Side-chain chemistry at a nanobody interface with a bacterial RNA-binding protein

A surface made of loops and short helices poses a mixed chemical problem: exposed backbone offers hydrogen bonds, prolines and leucines offer nonpolar contact, and arginines offer both a charge and a hydrocarbon stem. The target here, an RNA-binding protein from Pseudomonadota, presents all of these to a nanobody. Every structure and outcome described is computed, and none is measured.

Target sequence: MSADRPPLERMRLDKWLWAARFYKTRQLANEAIENGRVKVDGARVKPAREVKPGDRLELRLGESDWTLTVRALSMQRGPAPQARTLYEEDADSRMRREREQAERRLVANPAAALKGRPTKRDRRQIHRFTGE

Starting nanobody: QVQLVESGGGLVRPGGSLRLSCAASGSSSFINVMGWYRQAPGKQRELVARIYLPDDIKYADSVKGRFTISRDNAKNAVYLQMNSLKPEDTAVYYCNAILFYYGKQEYWGQGTQVTVSS

A model of the two together, with the target as the first chain:
Amino acid sequence: MSADRPPLERMRLDKWLWAARFYKTRQLANEAIENGRVKVDGARVKPAREVKPGDRLELRLGESDWTLTVRALSMQRGPAPQARTLYEEDADSRMRREREQAERRLVANPAAALKGRPTKRDRRQIHRFTGE
Amino acid sequence: QVQLVESGGGLVRPGGSLRLSCAASGSSSFINVMGWYRQAPGKQRELVARIYLPDDIKYADSVKGRFTISRDNAKNAVYLQMNSLKPEDTAVYYCNAILFYYGKQEYWGQGTQVTVSS
Repeated sequence: MSADRPPLERMRLDKWLWAARFYKTRQLANEAIENGRVKVDGARVKPAREVKPGDRLELRLGESDWTLTVRALSMQRGPAPQARTLYEEDADSRMRREREQAERRLVANPAAALKGRPTKRDRRQIHRFTGE
Repeated sequence: QVQLVESGGGLVRPGGSLRLSCAASGSSSFINVMGWYRQAPGKQRELVARIYLPDDIKYADSVKGRFTISRDNAKNAVYLQMNSLKPEDTAVYYCNAILFYYGKQEYWGQGTQVTVSS
């Protein structure tokens, strides 16, 4: 059966992104690639692009940027702990995302930093960080 | 088909050190998880150490601080540095590898004997 066949050395990028749990469906991964939210070795690519272990990816996921190296391939979309074994995120990428998340939590509670009635400038800052 | 070959076992006095190596062959994909298990006479096989990523390692409580697991993804190899060995560490040590390509596929080496004795 399929378990007896050797794994292929390459696979489609959209399927890999789905297997690695970056997108819930291959179609969403496909759309993200077409919209330029995914780069391979620094370049925008088509969804049919194949990837292999060692390839460098840049992903724009919501407000966060990820940089990572493909470590392994999979035909299956498993649970999150298994999916994490398919790639290795750069340390600076993880630290940057964690710092930005902490900053967003601080901005989401601006009353802790501001007392009394917000000024026009303060309201603009709050709207910018909250997406208003 | 993944094949695992262990090396580095042997006889050592208490307090000594050994370094086990395991190389995987047969698959061109990176192996997702590698680890070491051991089985002493009359006991069940138990986890010693497992590594997914450089910062995602699990050790058995009995070996924490004394054993260090590492892997070389380019070679599909895993290593176990065993320091401060005790007679209780005497066992056959087995390399383990897990691939998730077609779902979970688990492979075992044939084992290497480690004997810690005066």

Numbering is sequential along each chain and follows no antibody scheme. Swaps are always in the nanobody, and each variant is compared with the baseline, the best design so far.

The first variant combines Asn32Leu in CDR1 with Gly103Tyr in CDR3. Asn32 hydrogen-bonds to target Thr85, while Gly103 grazes target Gln76. The variant looks like a far worse binder in prediction. No reliable pose emerges, possibly because leucine cannot make that hydrogen bond.

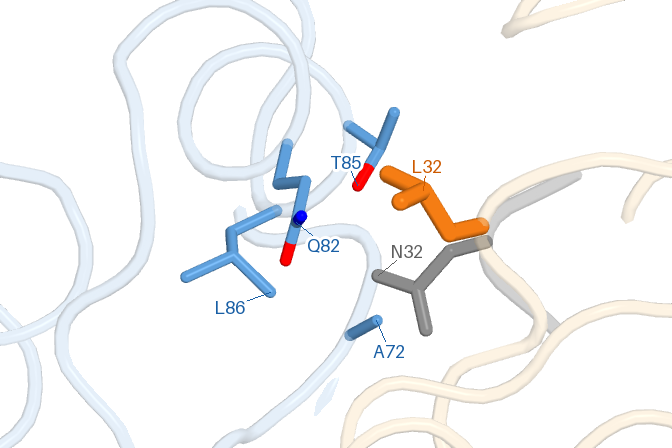
Asn32Leu overlaid on the baseline pose near target Gln82 and Thr85, with the old side chain gray, the new one orange and target residues blue. In every panel, a dashed line is a polar contact in that particular model; the discussion ignores those that don't recur across predictions.

Tyr101Ile comes with Gly103Leu. In CDR3, Tyr101 lies against target Pro7, Leu73, Ser74 and Met75, and hydrogen-bonds to the backbones of Leu8 and Met75. The pair makes for a much worse predicted binder. Its placement is uncertain; branching at 101 or bulk at 103 could be responsible.

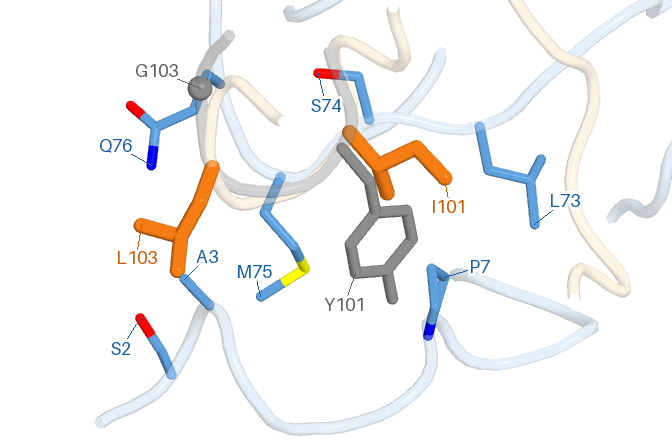
Tyr101Ile and Gly103Leu overlaid on the baseline pose near target Pro7, Met75 and Gln76.

Tyr52Trp and Phe100Pro alter a CDR2 ring resting on target Thr85 and a CDR3 residue that touches target Gln82 and bonds through its backbone to Ser74. Predicted binding is greatly diminished. The model finds no dependable arrangement, and proline, lacking an amide hydrogen, may disrupt that backbone bond.

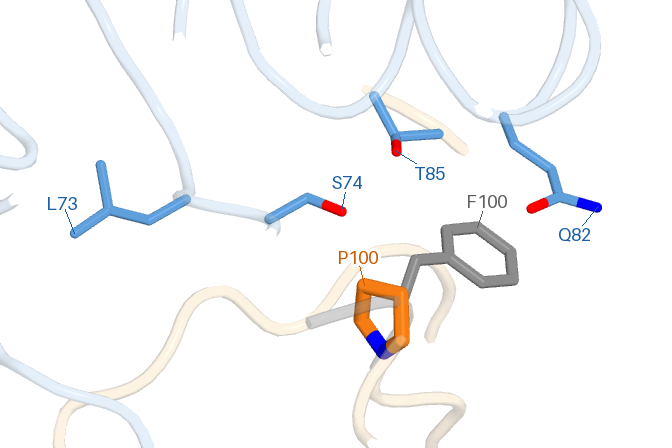
Phe100Pro overlaid on the baseline pose near target Ser74 and Gln82.

Consider Leu53Tyr with Phe100Leu, where Leu53 of CDR2 only brushes target Arg84 and Tyr87, and Phe100 meets Gln82. Together they tend to worsen modelled binding. The pose shifts: Tyr53 reaches target Arg71 and Thr85, while Leu100 touches Gln82 and Leu86 but loses the bond to Ser74. That loss may outweigh the new packing.

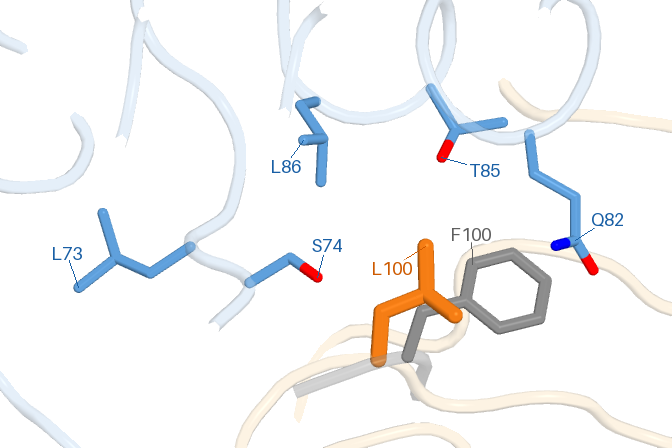
Phe100Leu beside target Ser74, Gln82 and Leu86.

Pro54Ala replaces a CDR2 proline skimming target Glu88, and Phe100Tyr adds a hydroxyl to the ring beside Gln82. This variant is predicted to bind far worse. Without a trustworthy pose, a loosened loop and a longer ring remain equally plausible causes.

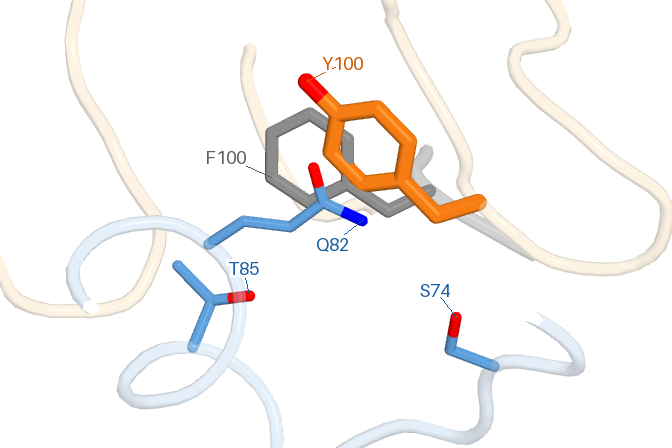
Phe100Tyr beside target Ser74, Gln82 and Thr85.

Asn32Tyr and Tyr101Trp enlarge the residues facing target Thr85 and Pro7, respectively. They make for a much poorer computed binder. No convincing complex forms, perhaps because these close contacts leave little room.

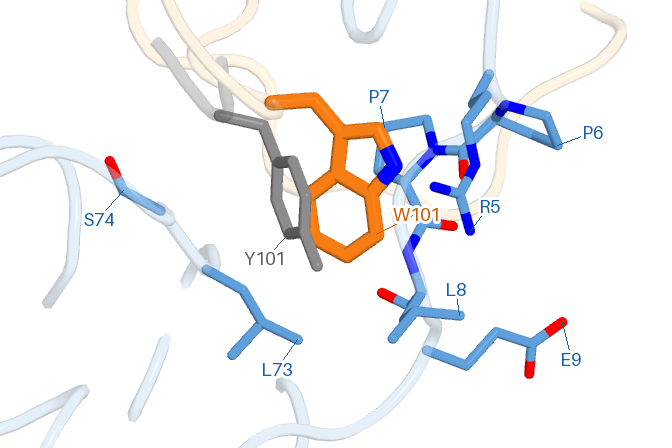
Tyr101Trp overlaid on the baseline pose near target Pro7, Leu8 and Leu73.

Ser28Arg and Asn32Asp put charges into CDR1, where Ser28 touches target Glu9 and Asn32 bonds to Thr85. Modelled binding is sharply diminished. The pose is unresolved; arginine could in principle pair with Glu9, but aspartate gives up the amide's ability to donate a hydrogen bond.

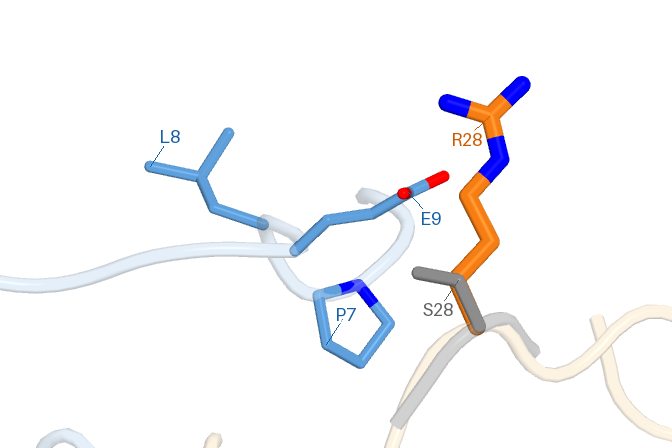
Ser28Arg overlaid on the baseline pose near target Leu8 and Glu9.

Consider Ser27Asp, at a CDR1 position with no lasting contact, alongside Tyr102Asn, which removes a CDR3 ring lying on target Ser2, Ala3, Arg5 and Met75. Predicted binding worsens greatly. No firm pose results, plausibly because asparagine covers much less surface.

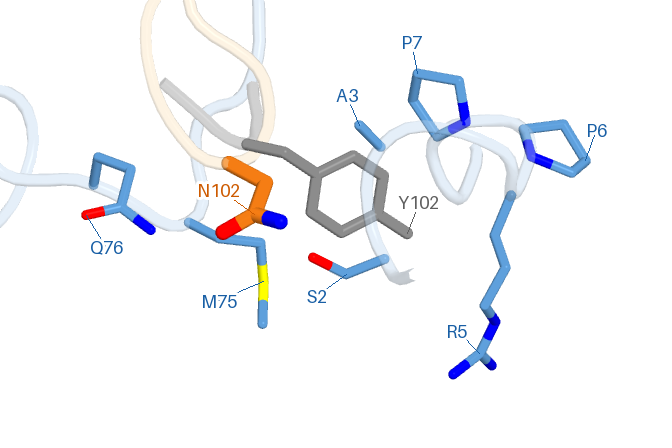
Tyr102Asn overlaid on the baseline pose near target Ala3, Arg5 and Met75.

Phe30Met replaces the CDR1 ring against target Pro53, Arg71 and Ala72, and Gly103Asn adds a side chain near Gln76. The variant looks far weaker in prediction. It cannot be placed reliably, and either the flat ring or glycine's backbone freedom may be missed.

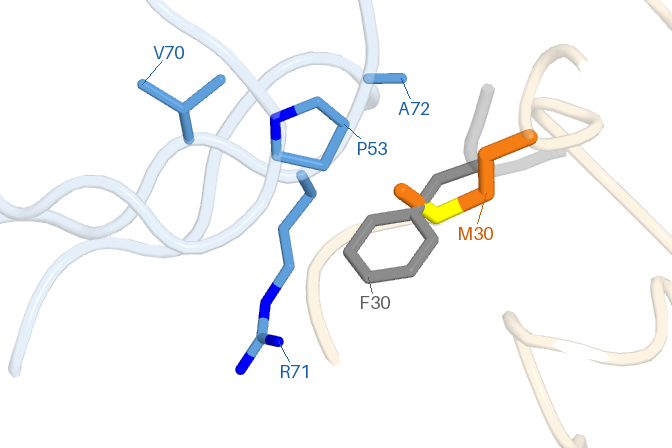
Phe30Met beside target Pro53, Arg71 and Ala72.

Tyr52Trp and Tyr101Trp now appear together, replacing the tyrosines on target Thr85 and Pro7. They make for a much worse modelled binder. The pose is again uncertain, consistent with tryptophan being too large at one or both positions.

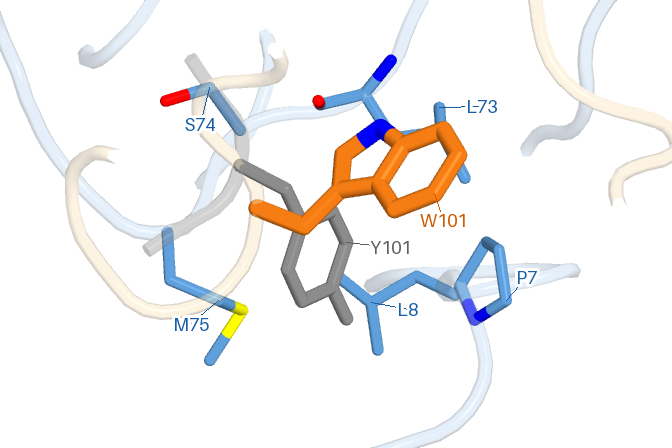
Tyr101Trp beside target Pro7, Leu73 and Met75.

Tyr52Phe removes the hydroxyl from the ring on target Thr85, while Asp56Ile removes a CDR2 salt bridge to Arg84. Predicted binding is enhanced, and both swaps enter the baseline. In a shifted pose, Phe52 spreads across target Pro81, Gln82 and Thr85, and Ile56 meets Pro81 and Arg84. Nanobody Leu53 now rests on Arg84, whose salt bridge passes to nanobody Asp55. A larger nonpolar patch on this helix probably outweighs the contacts that Ser28 and Tyr101 lose.

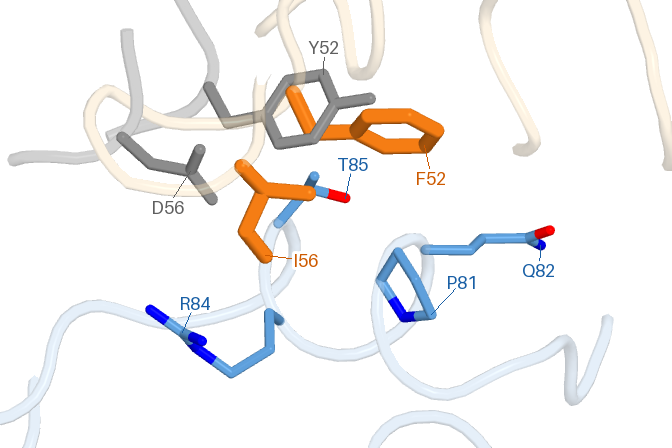
Tyr52Phe and Asp56Ile beside target Pro81, Gln82, Arg84 and Thr85.

Consider Leu53Ile with Tyr101Met. Leu53 touches target Arg84; Tyr101 now touches Pro7 and Leu73 and pairs with the Met75 backbone. The swaps greatly improve computed binding, and both are kept. Ile53 contacts Thr85 as well as Arg84, while Met101 lies on Pro7 and Leu8 and retains the backbone pairing. Nanobody Asp55 switches from target Arg84 to Arg94. Flexible, unbranched methionine may fit where isoleucine and tryptophan do not, although its contribution cannot be separated from that of Ile53.

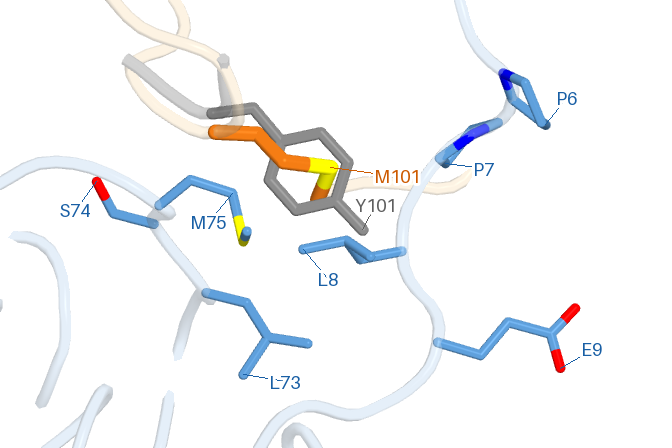
Tyr101Met beside target Pro7, Leu8 and Met75.

Asn32Asp and Phe52Leu change the amide bonded to target Thr85 and the ring spanning Pro81, Gln82 and Thr85. The variant looks like a far worse binder by computation. No credible pose remains, perhaps because both partners of Thr85 change at once.

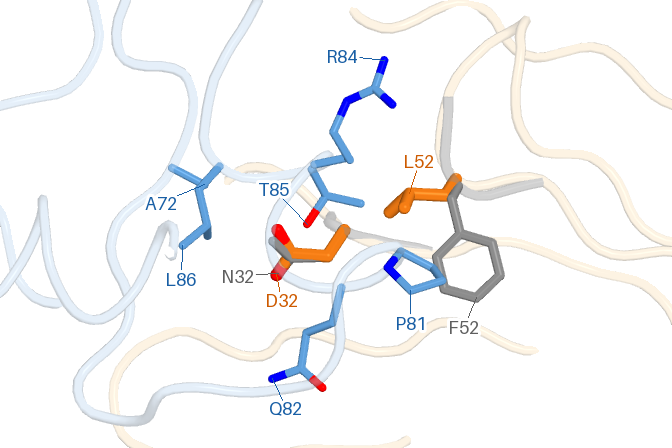
Phe52Leu and Asn32Asp overlaid on the baseline pose near target Pro81, Gln82 and Thr85.

Phe30Leu and Asn32Ser shrink the CDR1 residues on target Arg71 and Ala72 and on Thr85, respectively. They make for a much weaker predicted binder. Its position is ill defined, and the shorter side chains may simply fail to reach.

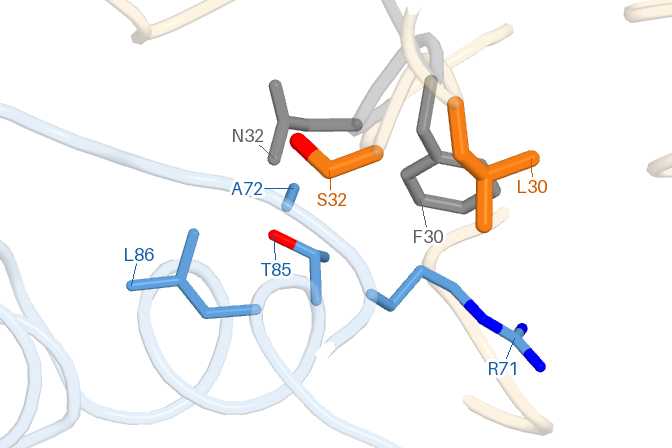
Phe30Leu and Asn32Ser overlaid on the baseline pose near target Arg71, Ala72 and Thr85.

Ile56Thr and Phe100Tyr add hydroxyls where Ile56 touches target Pro81 and Arg84, and Phe100 touches Gln82. Expected binding is strongly diminished. Tyr100 keeps its contacts and adds Thr85, but Thr56 disengages, Phe52 loses Pro81, and Ile53 loses Arg84 and Thr85. The nonpolar patch seems to come apart, through either a smaller, more polar residue at 56 or crowding from 100.

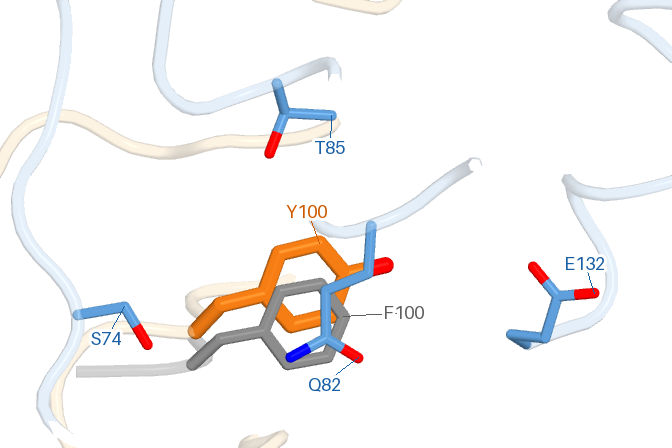
Phe100Tyr beside target Ser74, Gln82 and Thr85.

Consider Phe100Val with Lys104Pro in CDR3. Phe100 touches target Gln82 and bonds to Ser74, whereas Lys104 has no stable partner. The pair tends to improve predicted binding and becomes the baseline. Val100 preserves both interactions, and Pro104 grazes target Gln76 and Gln82. The contacts change too little to explain the gain, though both residues may stiffen the loop.

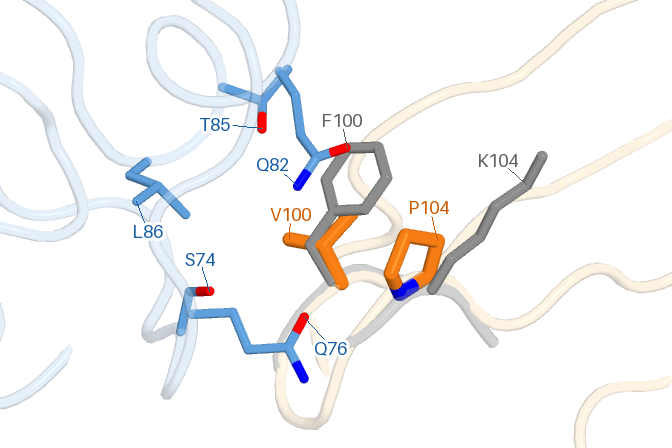
Phe100Val and Lys104Pro beside target Ser74, Gln76 and Gln82.

The best design carries Tyr52Phe, Leu53Ile, Asp56Ile, Phe100Val, Tyr101Met and Lys104Pro. It has a confidently modelled interface and is predicted to bind far better than the starting nanobody.

Final nanobody: QVQLVESGGGLVRPGGSLRLSCAASGSSSFINVMGWYRQAPGKQRELVARIFIPDIIKYADSVKGRFTISRDNAKNAVYLQMNSLKPEDTAVYYCNAILVMYGPQEYWGQGTQVTVSS

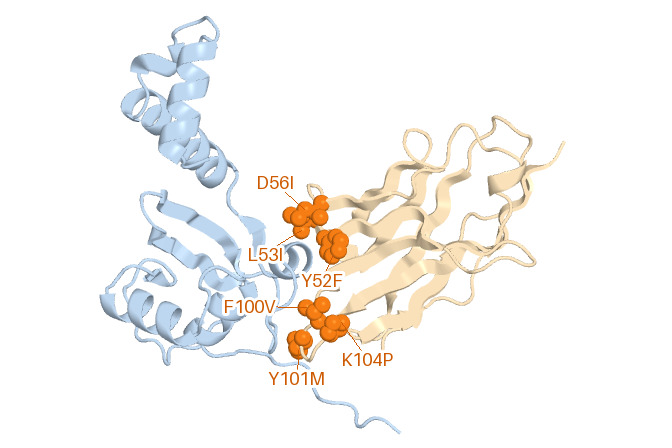
The final complex, with the target pale blue, the nanobody pale orange and side chains that differ from the start as orange spheres.

Because the swaps came in pairs, preferences at single positions remain inferences. The predictions favor a nonpolar CDR2 face, with phenylalanine at 52 and isoleucines at 53 and 56, covering target Pro81, Gln82, Arg84 and Thr85. In CDR3 they favor compact valine at 100 and flexible methionine at 101, whose backbones bond to target Ser74 and Met75, with proline at 104. They also favor retaining nanobody Phe30 against target Arg71 and Ala72, Asn32 as the hydrogen-bonding partner of Thr85, and Tyr102, which now covers Arg5, Leu8 and Met75 and bonds to the backbones of Pro6 and Leu8.

The predictions count against tryptophan at 52 or 101, proline, leucine or tyrosine at 100, and every replacement tried for Phe30, Asn32, Tyr102 or Gly103. Overall, they favor moderately sized nonpolar side chains fitted around intact hydrogen bonds.